# Minibinder design review: an ECF sigma-24 subunit from Rhodocyclales

The starting design is a helical minibinder of 94 residues, modelled against an ECF subfamily RNA polymerase sigma-24 subunit from Rhodocyclales, possibly a single domain of it. All structures here are computed, and every statement about binding comes from a prediction of the interface, not from measurement.

Target sequence: MPALEDQQDRLMAAVPNLRRYARALIGNRSRADDLVRDTLEYACSRTATRPCPQDIRPCLLGIMHQRYFAGGGREVSGGSPVRTSEASPVDAALQALPDEQRAILLLIVLERMTCEEVASVIGWSVASVIGSLSLGRDKLRTQLDTAARASLP

Starting binder sequence: SERQIRLALVSILIKIVERVLAKAKEKKDKKVLRKVLKILRKYKEANKTDSKKSARKRKKQVKKLEKNLDALKKVFKSLGASSTGAEVIIFLLN

Predicted complex (target, then binder):
Amino acid sequence: MPALEDQQDRLMAAVPNLRRYARALIGNRSRADDLVRDTLEYACSRTATRPCPQDIRPCLLGIMHQRYFAGGGREVSGGSPVRTSEASPVDAALQALPDEQRAILLLIVLERMTCEEVASVIGWSVASVIGSLSLGRDKLRTQLDTAARASLP
Amino acid sequence: SERQIRLALVSILIKIVERVLAKAKEKKDKKVLRKVLKILRKYKEANKTDSKKSARKRKKQVKKLEKNLDALKKVFKSLGASSTGAEVIIFLLN
């Protein structure tokens, strides 16, 4: 098997993870799928000249992070964070987080990356990743406390 | 306070699981949901105090929730919510 064909198979195998992460991050399926496509196109172009490391999934998530924020984040990708699901205050709280806090939290919680791995792929210090995660966790906890109080008789 | 926030989080989960349990038709599904509910209620009981012992009991229940993550994902999906919510709220309880 040619090395290029093997690399493309590895990229395609990661698509379900990328799609799940992007949809959680953006909250709009059309815009999330656009980000996945942009990420794969960028990765394909880059692997022709700079092959991805053996563990391609964190590499692709790092590329996705770079592309998302270089493109202006949610402001460009989806506009207002309008929630339509009434059954999940957790979804609402997650979508209300600042972009960077939501992105980092989802890499750790959903994609099960360590703070060290996240720092490596997005180019931040580990301390900055830990700080962002802590802020996001605190904001989610406060928002859900408020939501729980508002729903009590 | 931390105790009030933990109470809010676990109460949200209990309410969600109770709603889905009430609609469940399969005996196997009901059994799993009752198991999850028991775990959540033990977490809630352990949340009445802030001792090191009660914190250890809460962490034990969170580990049990993690072992039952697939069931929690199905609960969120059955309500039309993202299954990501299950992973997020377990993270917040930890």

The binder sits mainly on its first and fourth helices. Helix 1 lies along the target's Arg141, Leu144, Asp145 and Ala148. On helix 4, the binder's Val88, Phe91 and Leu92 meet a surface formed by the target's Val90, Leu105, Val109, Leu133, Leu140, Arg137 and Arg141. Salt bridges join binder Glu2 to target Arg141 and binder Glu87 to target Arg20.

Each mutant is made from, and compared with, the parent sequence, meaning the best design up to that point. Mutated positions always belong to the binder.

## 1. Gln4 to Arg

Gln4, on helix 1, only grazes the target's Asp145 and Arg149. With Arg in its place, computed binding goes up, and this mutant becomes the parent sequence. Arg4 forms a salt bridge with Asp145, which probably outweighs the cost of bringing a positive charge near Arg149.

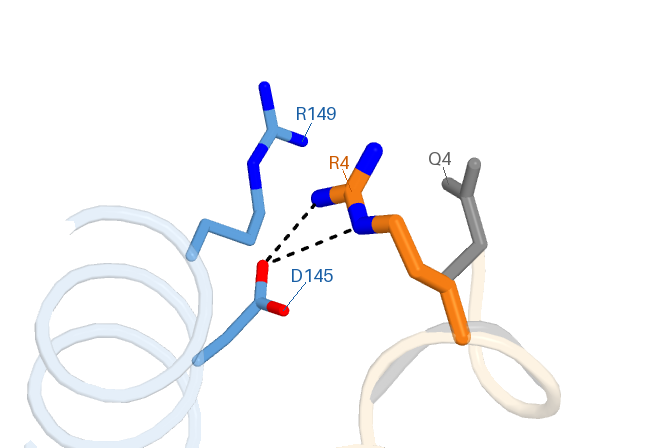
Gln4 to Arg beside the target's Asp145 and Arg149, with the old side chain gray, the new one orange and target residues blue. In every panel, a dashed line is a polar contact in that particular model; the text goes by what most predictions agree on, which may be fewer bonds.

## 2. Arg4 to Phe, Leu79 to Arg, Leu92 to Tyr

Arg4 pairs with the target's Asp145, Leu79 on helix 3 rests on target Ala87, and Leu92 lies against target Arg137, Leu140 and Arg141. The mutant is a far poorer predicted binder, and the parent sequence stands.

The pose shifts. Phe4 cannot form the salt bridge, Arg79 finds no lasting partner, and Tyr92 leaves Arg141 to hydrogen-bond with the target backbone at Leu133 and Arg137. Any of these could contribute.

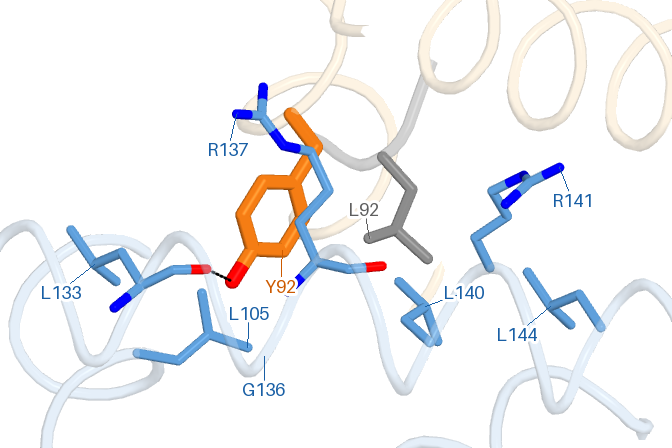
Leu92 to Tyr among the target's Leu105, Leu133, Arg137, Leu140 and Arg141.

## 3. Gln61 to Tyr

Gln61, on helix 3, has no stable contact with the target. Computed binding is essentially unchanged, so the mutation is not kept. Tyr61 is also away from the interface, which likely explains the indifference.

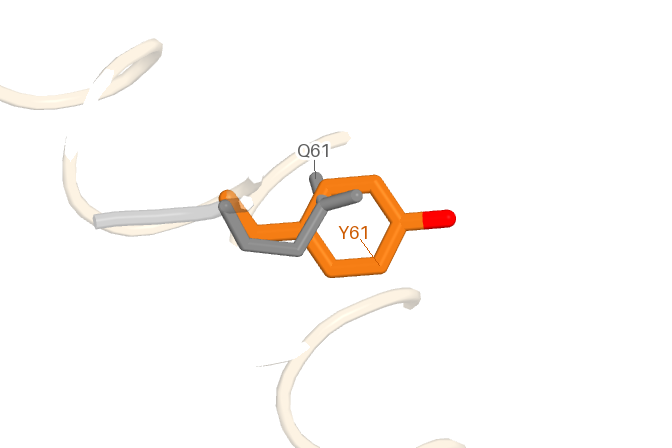
Gln61 to Tyr, with no target residue near enough to draw.

## 4. Lys52 to Ala

Lys52 is another helix 3 residue without a target partner. The mutant is predicted to bind about as well as the parent sequence, which is retained. Ala52 makes no contact either, and the lost charge appears to matter little.

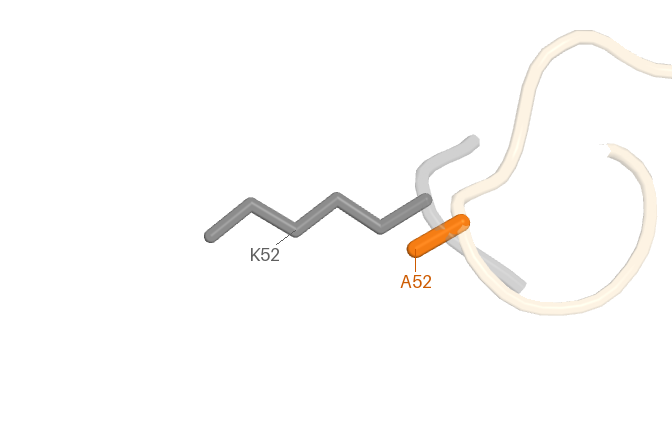
Lys52 to Ala, with no target residue in range.

## 5. Lys23 to Arg

Lys23, on helix 1, does not consistently reach the target. Computed binding holds level, and the parent sequence stays. Arg23 preserves the charge and adds no lasting contact.

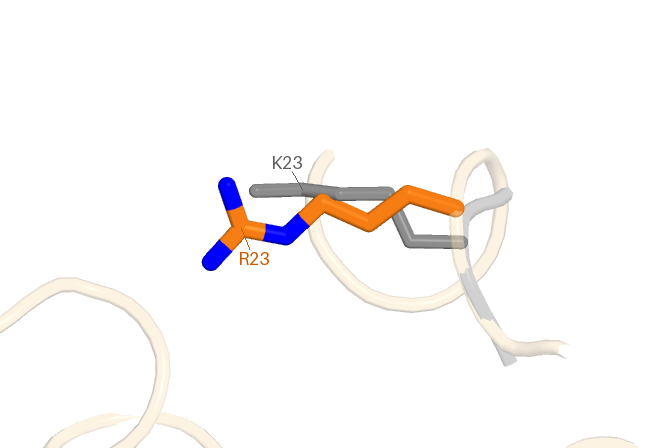
Lys23 to Arg, with no target residue close enough to show.

## 6. Val88 to Ala

Val88, on helix 4, leans on the target's Val90. This mutant is a poorer predicted binder and is dropped. Ala88 touches target Leu94 instead, while binder Leu9 loses contact with target Arg141. Removing two methyl groups probably leaves this hydrophobic patch underfilled.

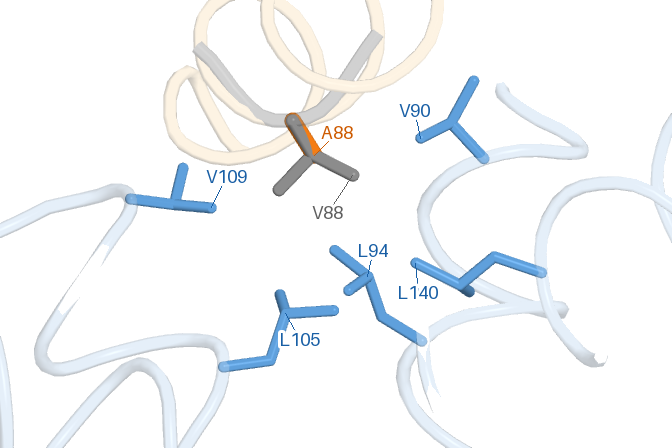
Val88 to Ala near the target's Val90, Leu94, Leu105, Val109 and Leu140.

## 7. Ile16 to Val, Arg19 to Tyr, Phe91 to Leu

On helix 1, Ile16 touches the target's Ala87 and Arg19 pairs with target Glu86. Phe91 spans target Leu105, Val109, Leu133 and Arg137. Computed binding goes down sharply, leaving the parent sequence in place.

Val16 and Tyr19 both lose touch with the target. Leu91 keeps only Val109 and a backbone hydrogen bond to Arg137. Lost packing and the lost salt bridge are both plausible causes, and a new salt bridge from binder Asp70 to target Arg112 does not rescue the mutant.

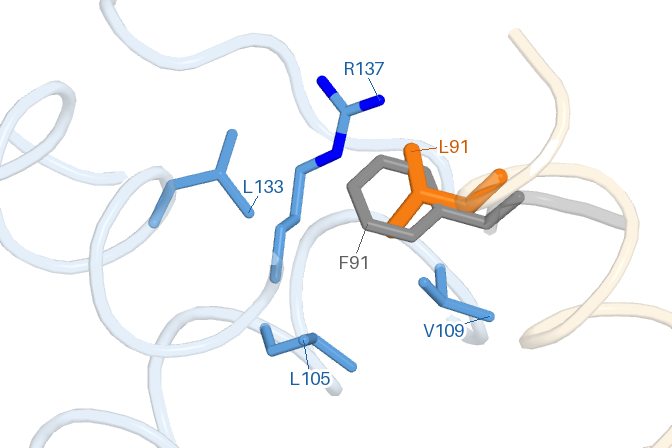
Phe91 to Leu against the target's Leu105, Val109, Leu133 and Arg137.

## 8. Ile5 to His, Leu9 to Trp, Ile12 to Val

These residues line one face of helix 1: Ile5 meets the target's Arg141 and Asp145, Leu9 meets Arg141 and Leu144, and Ile12 meets Leu144 and Ala148. The result is a much poorer predicted binder, which is discarded.

His5 only brushes Arg141, Trp9 loses Leu144, and Val12 trades Ala148 for Asp145. Binder Arg4 also loses its salt bridge, suggesting that the reshaped face seats the helix less well.

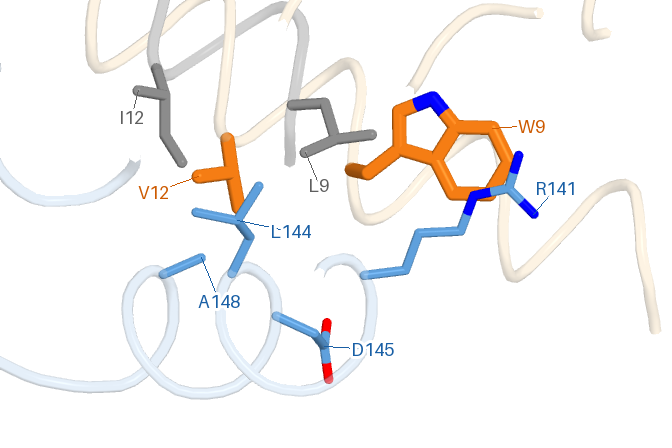
Leu9 to Trp and Ile12 to Val along the target's Arg141, Leu144, Asp145 and Ala148.

## 9. Leu92 to Trp

Leu92 nestles against the target's Arg137, Leu140 and Arg141, with a backbone hydrogen bond to Arg141. Computed binding goes down steeply, and Leu is kept.

Trp92 retains the hydrogen bond and reaches target Leu105, but no longer packs against Arg141. The binder's Ala8, Leu9 and Ile12 each lose a contact too. The ring is probably too bulky to fit without disturbing helix 1, a reading consistent with the earlier Tyr92 mutant.

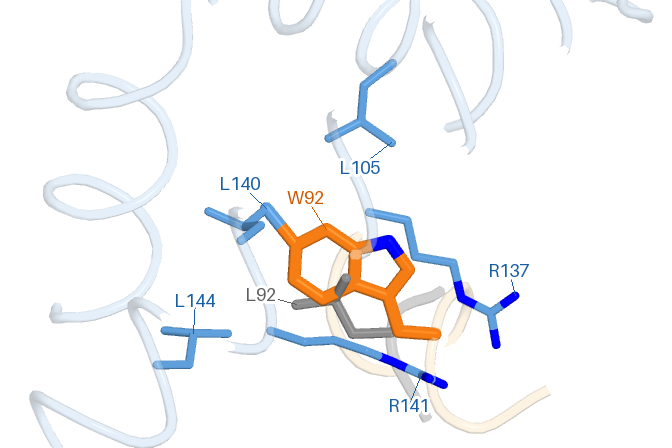
Leu92 to Trp among the target's Leu105, Arg137, Leu140, Arg141 and Leu144.

## 10. Arg4 to Ser

Arg4 bridges to the target's Asp145 and lies close to target Arg149. The Ser mutant is a poorer predicted binder, so Arg stays. Ser4 removes the like-charge pairing and hydrogen-bonds to Arg149, but that seems worth less than the salt bridge it gives up.

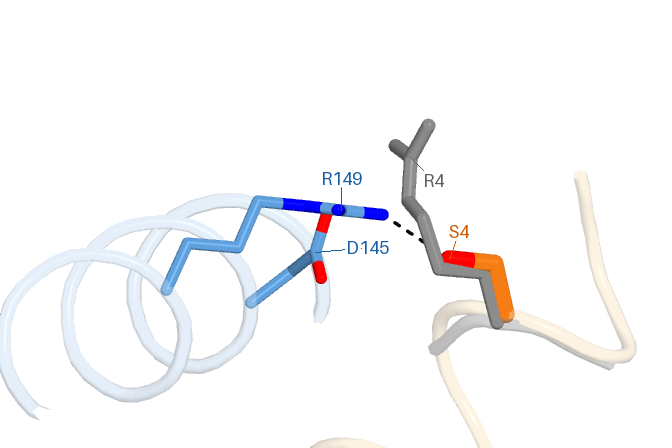
Arg4 to Ser beside the target's Asp145 and Arg149.

## 11. Ala8 to Arg, Leu9 to Glu, Val88 to Leu

Ala8 touches the target's Asp145, Leu9 lies on target Arg141 and Leu144, and Val88 meets target Val90. Computed binding goes down by a wide margin, and none of the mutations is kept.

Arg8 pairs with Asp145, Glu9 pairs with target Arg137 and Arg141, and Leu88 extends to target Leu94 and Val109. However, binder Glu2 and Arg4 lose their salt bridges, and position 9 loses Leu144. The new charges may simply compete for partners already engaged, though the mutations' effects cannot be separated.

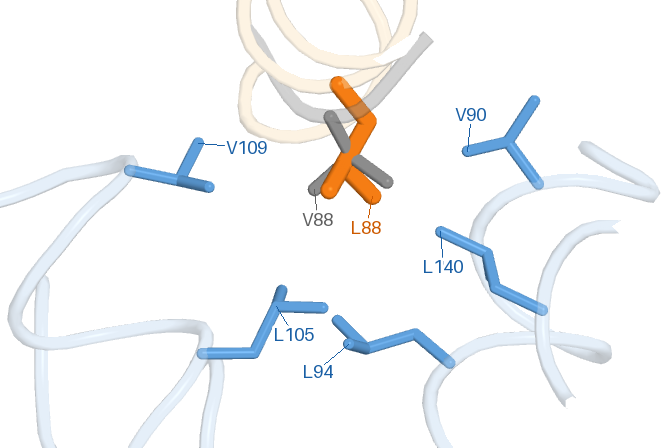
Val88 to Leu near the target's Val90, Leu94, Leu105, Val109 and Leu140.

## 12. Lys23 to Arg, Ile89 to Thr, Leu93 to Met

Ile89, on helix 4, sits against the target's Val90, while Lys23 and Leu93 have no regular partners. This mutant is a better predicted binder and becomes the parent sequence, carrying all three mutations forward.

Arg23 skims target Glu86, Thr89 only grazes Val90, and Met93 makes no lasting contact. Binder Asp70 gains a salt bridge to target Arg112, but that also appears in mutants 7 and 9. The contacts do not explain the gain, and Arg23 alone made no clear difference.

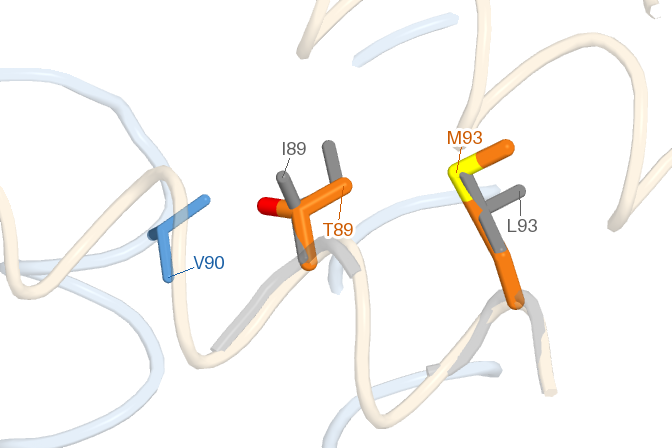
Ile89 to Thr and Leu93 to Met, with the target's Val90.

## 13. Ile5 to Asn

Ile5 rests on the target's Arg141 and Asp145. Computed binding is about the same, and the parent sequence keeps Ile. Asn5 stays against Arg141 and hydrogen-bonds to its side chain and backbone, while binder Leu9 loses contact with that arginine. The polar bonds may offset the lost packing.

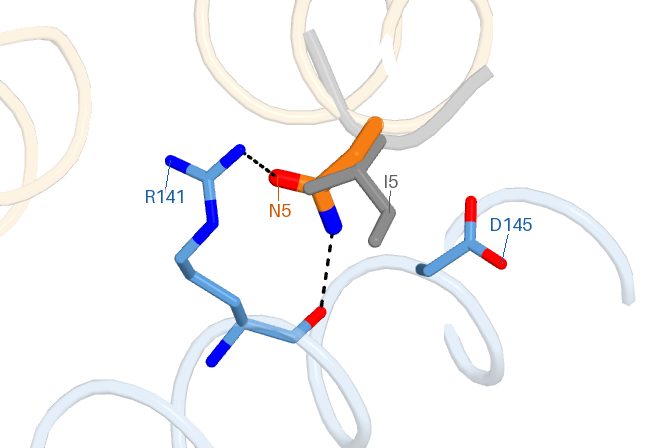
Ile5 to Asn beside the target's Arg141 and Asp145.

## 14. Arg4 to Lys, Leu7 to Pro, Glu87 to Met

Arg4 contacts the target's Asp145 and Arg149, Leu7 has no target partner, and Glu87 pairs with target Arg20 while touching Leu110. The mutant is a far poorer predicted binder and is set aside.

Lys4 and Pro7 make no stable contact, and Met87 only brushes target Val109. The salt bridges from binder positions 2, 4 and 87 vanish, although binder Arg6 now reaches Asp145. Proline may distort helix 1, so this is no clean comparison of Lys with Arg.

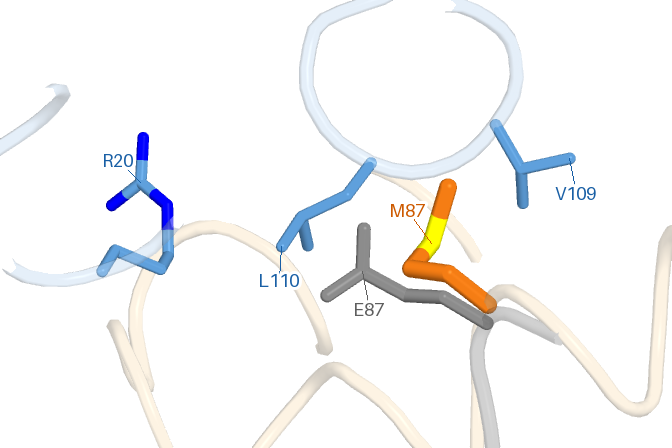
Glu87 to Met near the target's Arg20, Val109 and Leu110.

## 15. Leu9 to Asn, Gly85 to Met, Phe91 to Trp

Leu9 contacts the target's Arg141 and Leu144, Gly85 lightly touches target Val90, and Phe91 covers target Leu105, Val109, Leu133 and Arg137. Computed binding goes down heavily, so the parent sequence remains.

Asn9 keeps only slight contact with Leu144, Met85 reaches target Val90, Asp91 and Leu94, and Trp91 retains Phe's partners. Lost hydrophobic contact on helix 1 or crowding on helix 4 could be responsible.

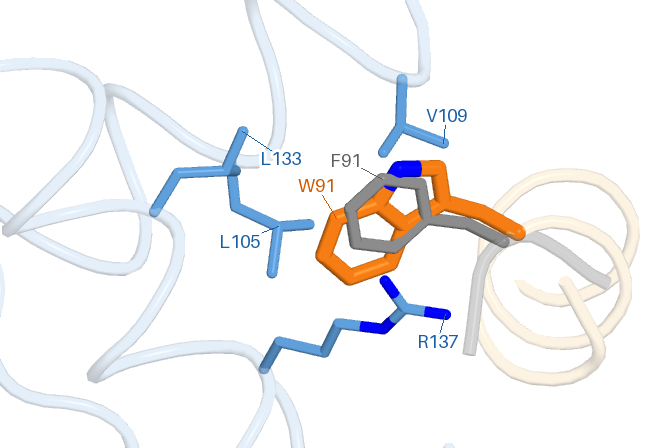
Phe91 to Trp against the target's Leu105, Val109, Leu133 and Arg137.

## 16. Ile5 to Trp, Arg23 to Asn, Val88 to Gln

Ile5 meets the target's Arg141 and Asp145, Arg23 skims target Glu86, and Val88 now contacts target Val90, Leu94 and Leu105. This is a much poorer predicted binder, and it is not carried forward. The complex is too uncertain to assign contacts. A polar Gln in a hydrophobic patch and a bulky Trp on helix 1 are both possible causes.

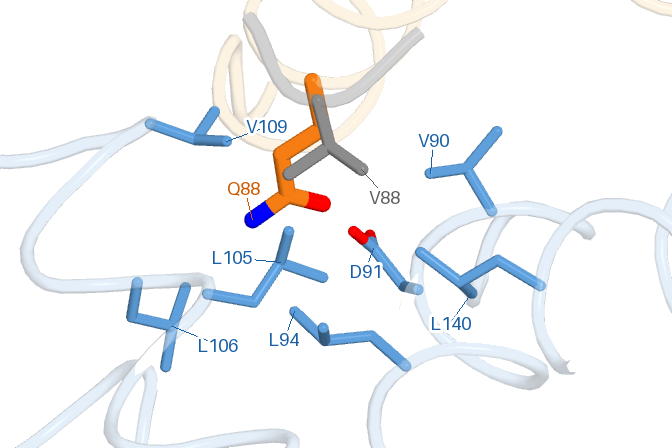
Val88 to Gln with the target's Val90, Asp91, Leu94, Leu105, Leu106, Val109 and Leu140.

## The resulting design

The best design is mutant 12, which combines Gln4 to Arg, Lys23 to Arg, Ile89 to Thr and Leu93 to Met. It is a far better predicted binder than the start, with a confidently modelled interface.

Final binder sequence: SERRIRLALVSILIKIVERVLARAKEKKDKKVLRKVLKILRKYKEANKTDSKKSARKRKKQVKKLEKNLDALKKVFKSLGASSTGAEVTIFLMN

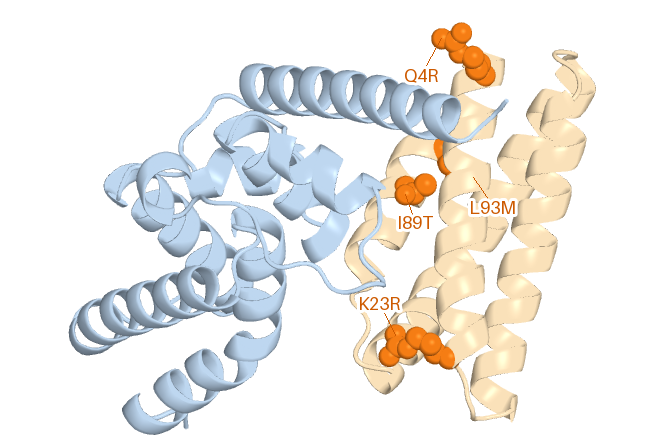
The final complex, with the target pale blue, the binder pale orange and side chains that differ from the start shown as orange spheres.

## What the target wants

The predictions favor a closely fitted hydrophobic face on the binder's helix 4: Val88 against target Val90, Leu94 and Leu105, Phe91 across target Leu105, Val109, Leu133 and Arg137, and Leu92 beside target Leu140. Single mutations argue against shrinking position 88 to Ala or enlarging position 92 to Trp. The case for Phe91 rests on its contacts and on combined mutations.

On helix 1, they favor Arg4 paired with target Asp145. Leu9 and Ile12 supply aliphatic contact with target Leu144, though neither is tested alone, and position 5 accepts Ile or Asn. Binder Glu2, Asp70 and Glu87 complement target Arg141, Arg112 and Arg20 respectively, but their individual value is unknown.

Mutants that put large aromatics or extra charges on the contact face of helix 1, or proline within that helix, all fare poorly in prediction, always alongside other mutations. Away from the interface, the substitutions at binder positions 52 and 61 leave computed binding essentially unchanged.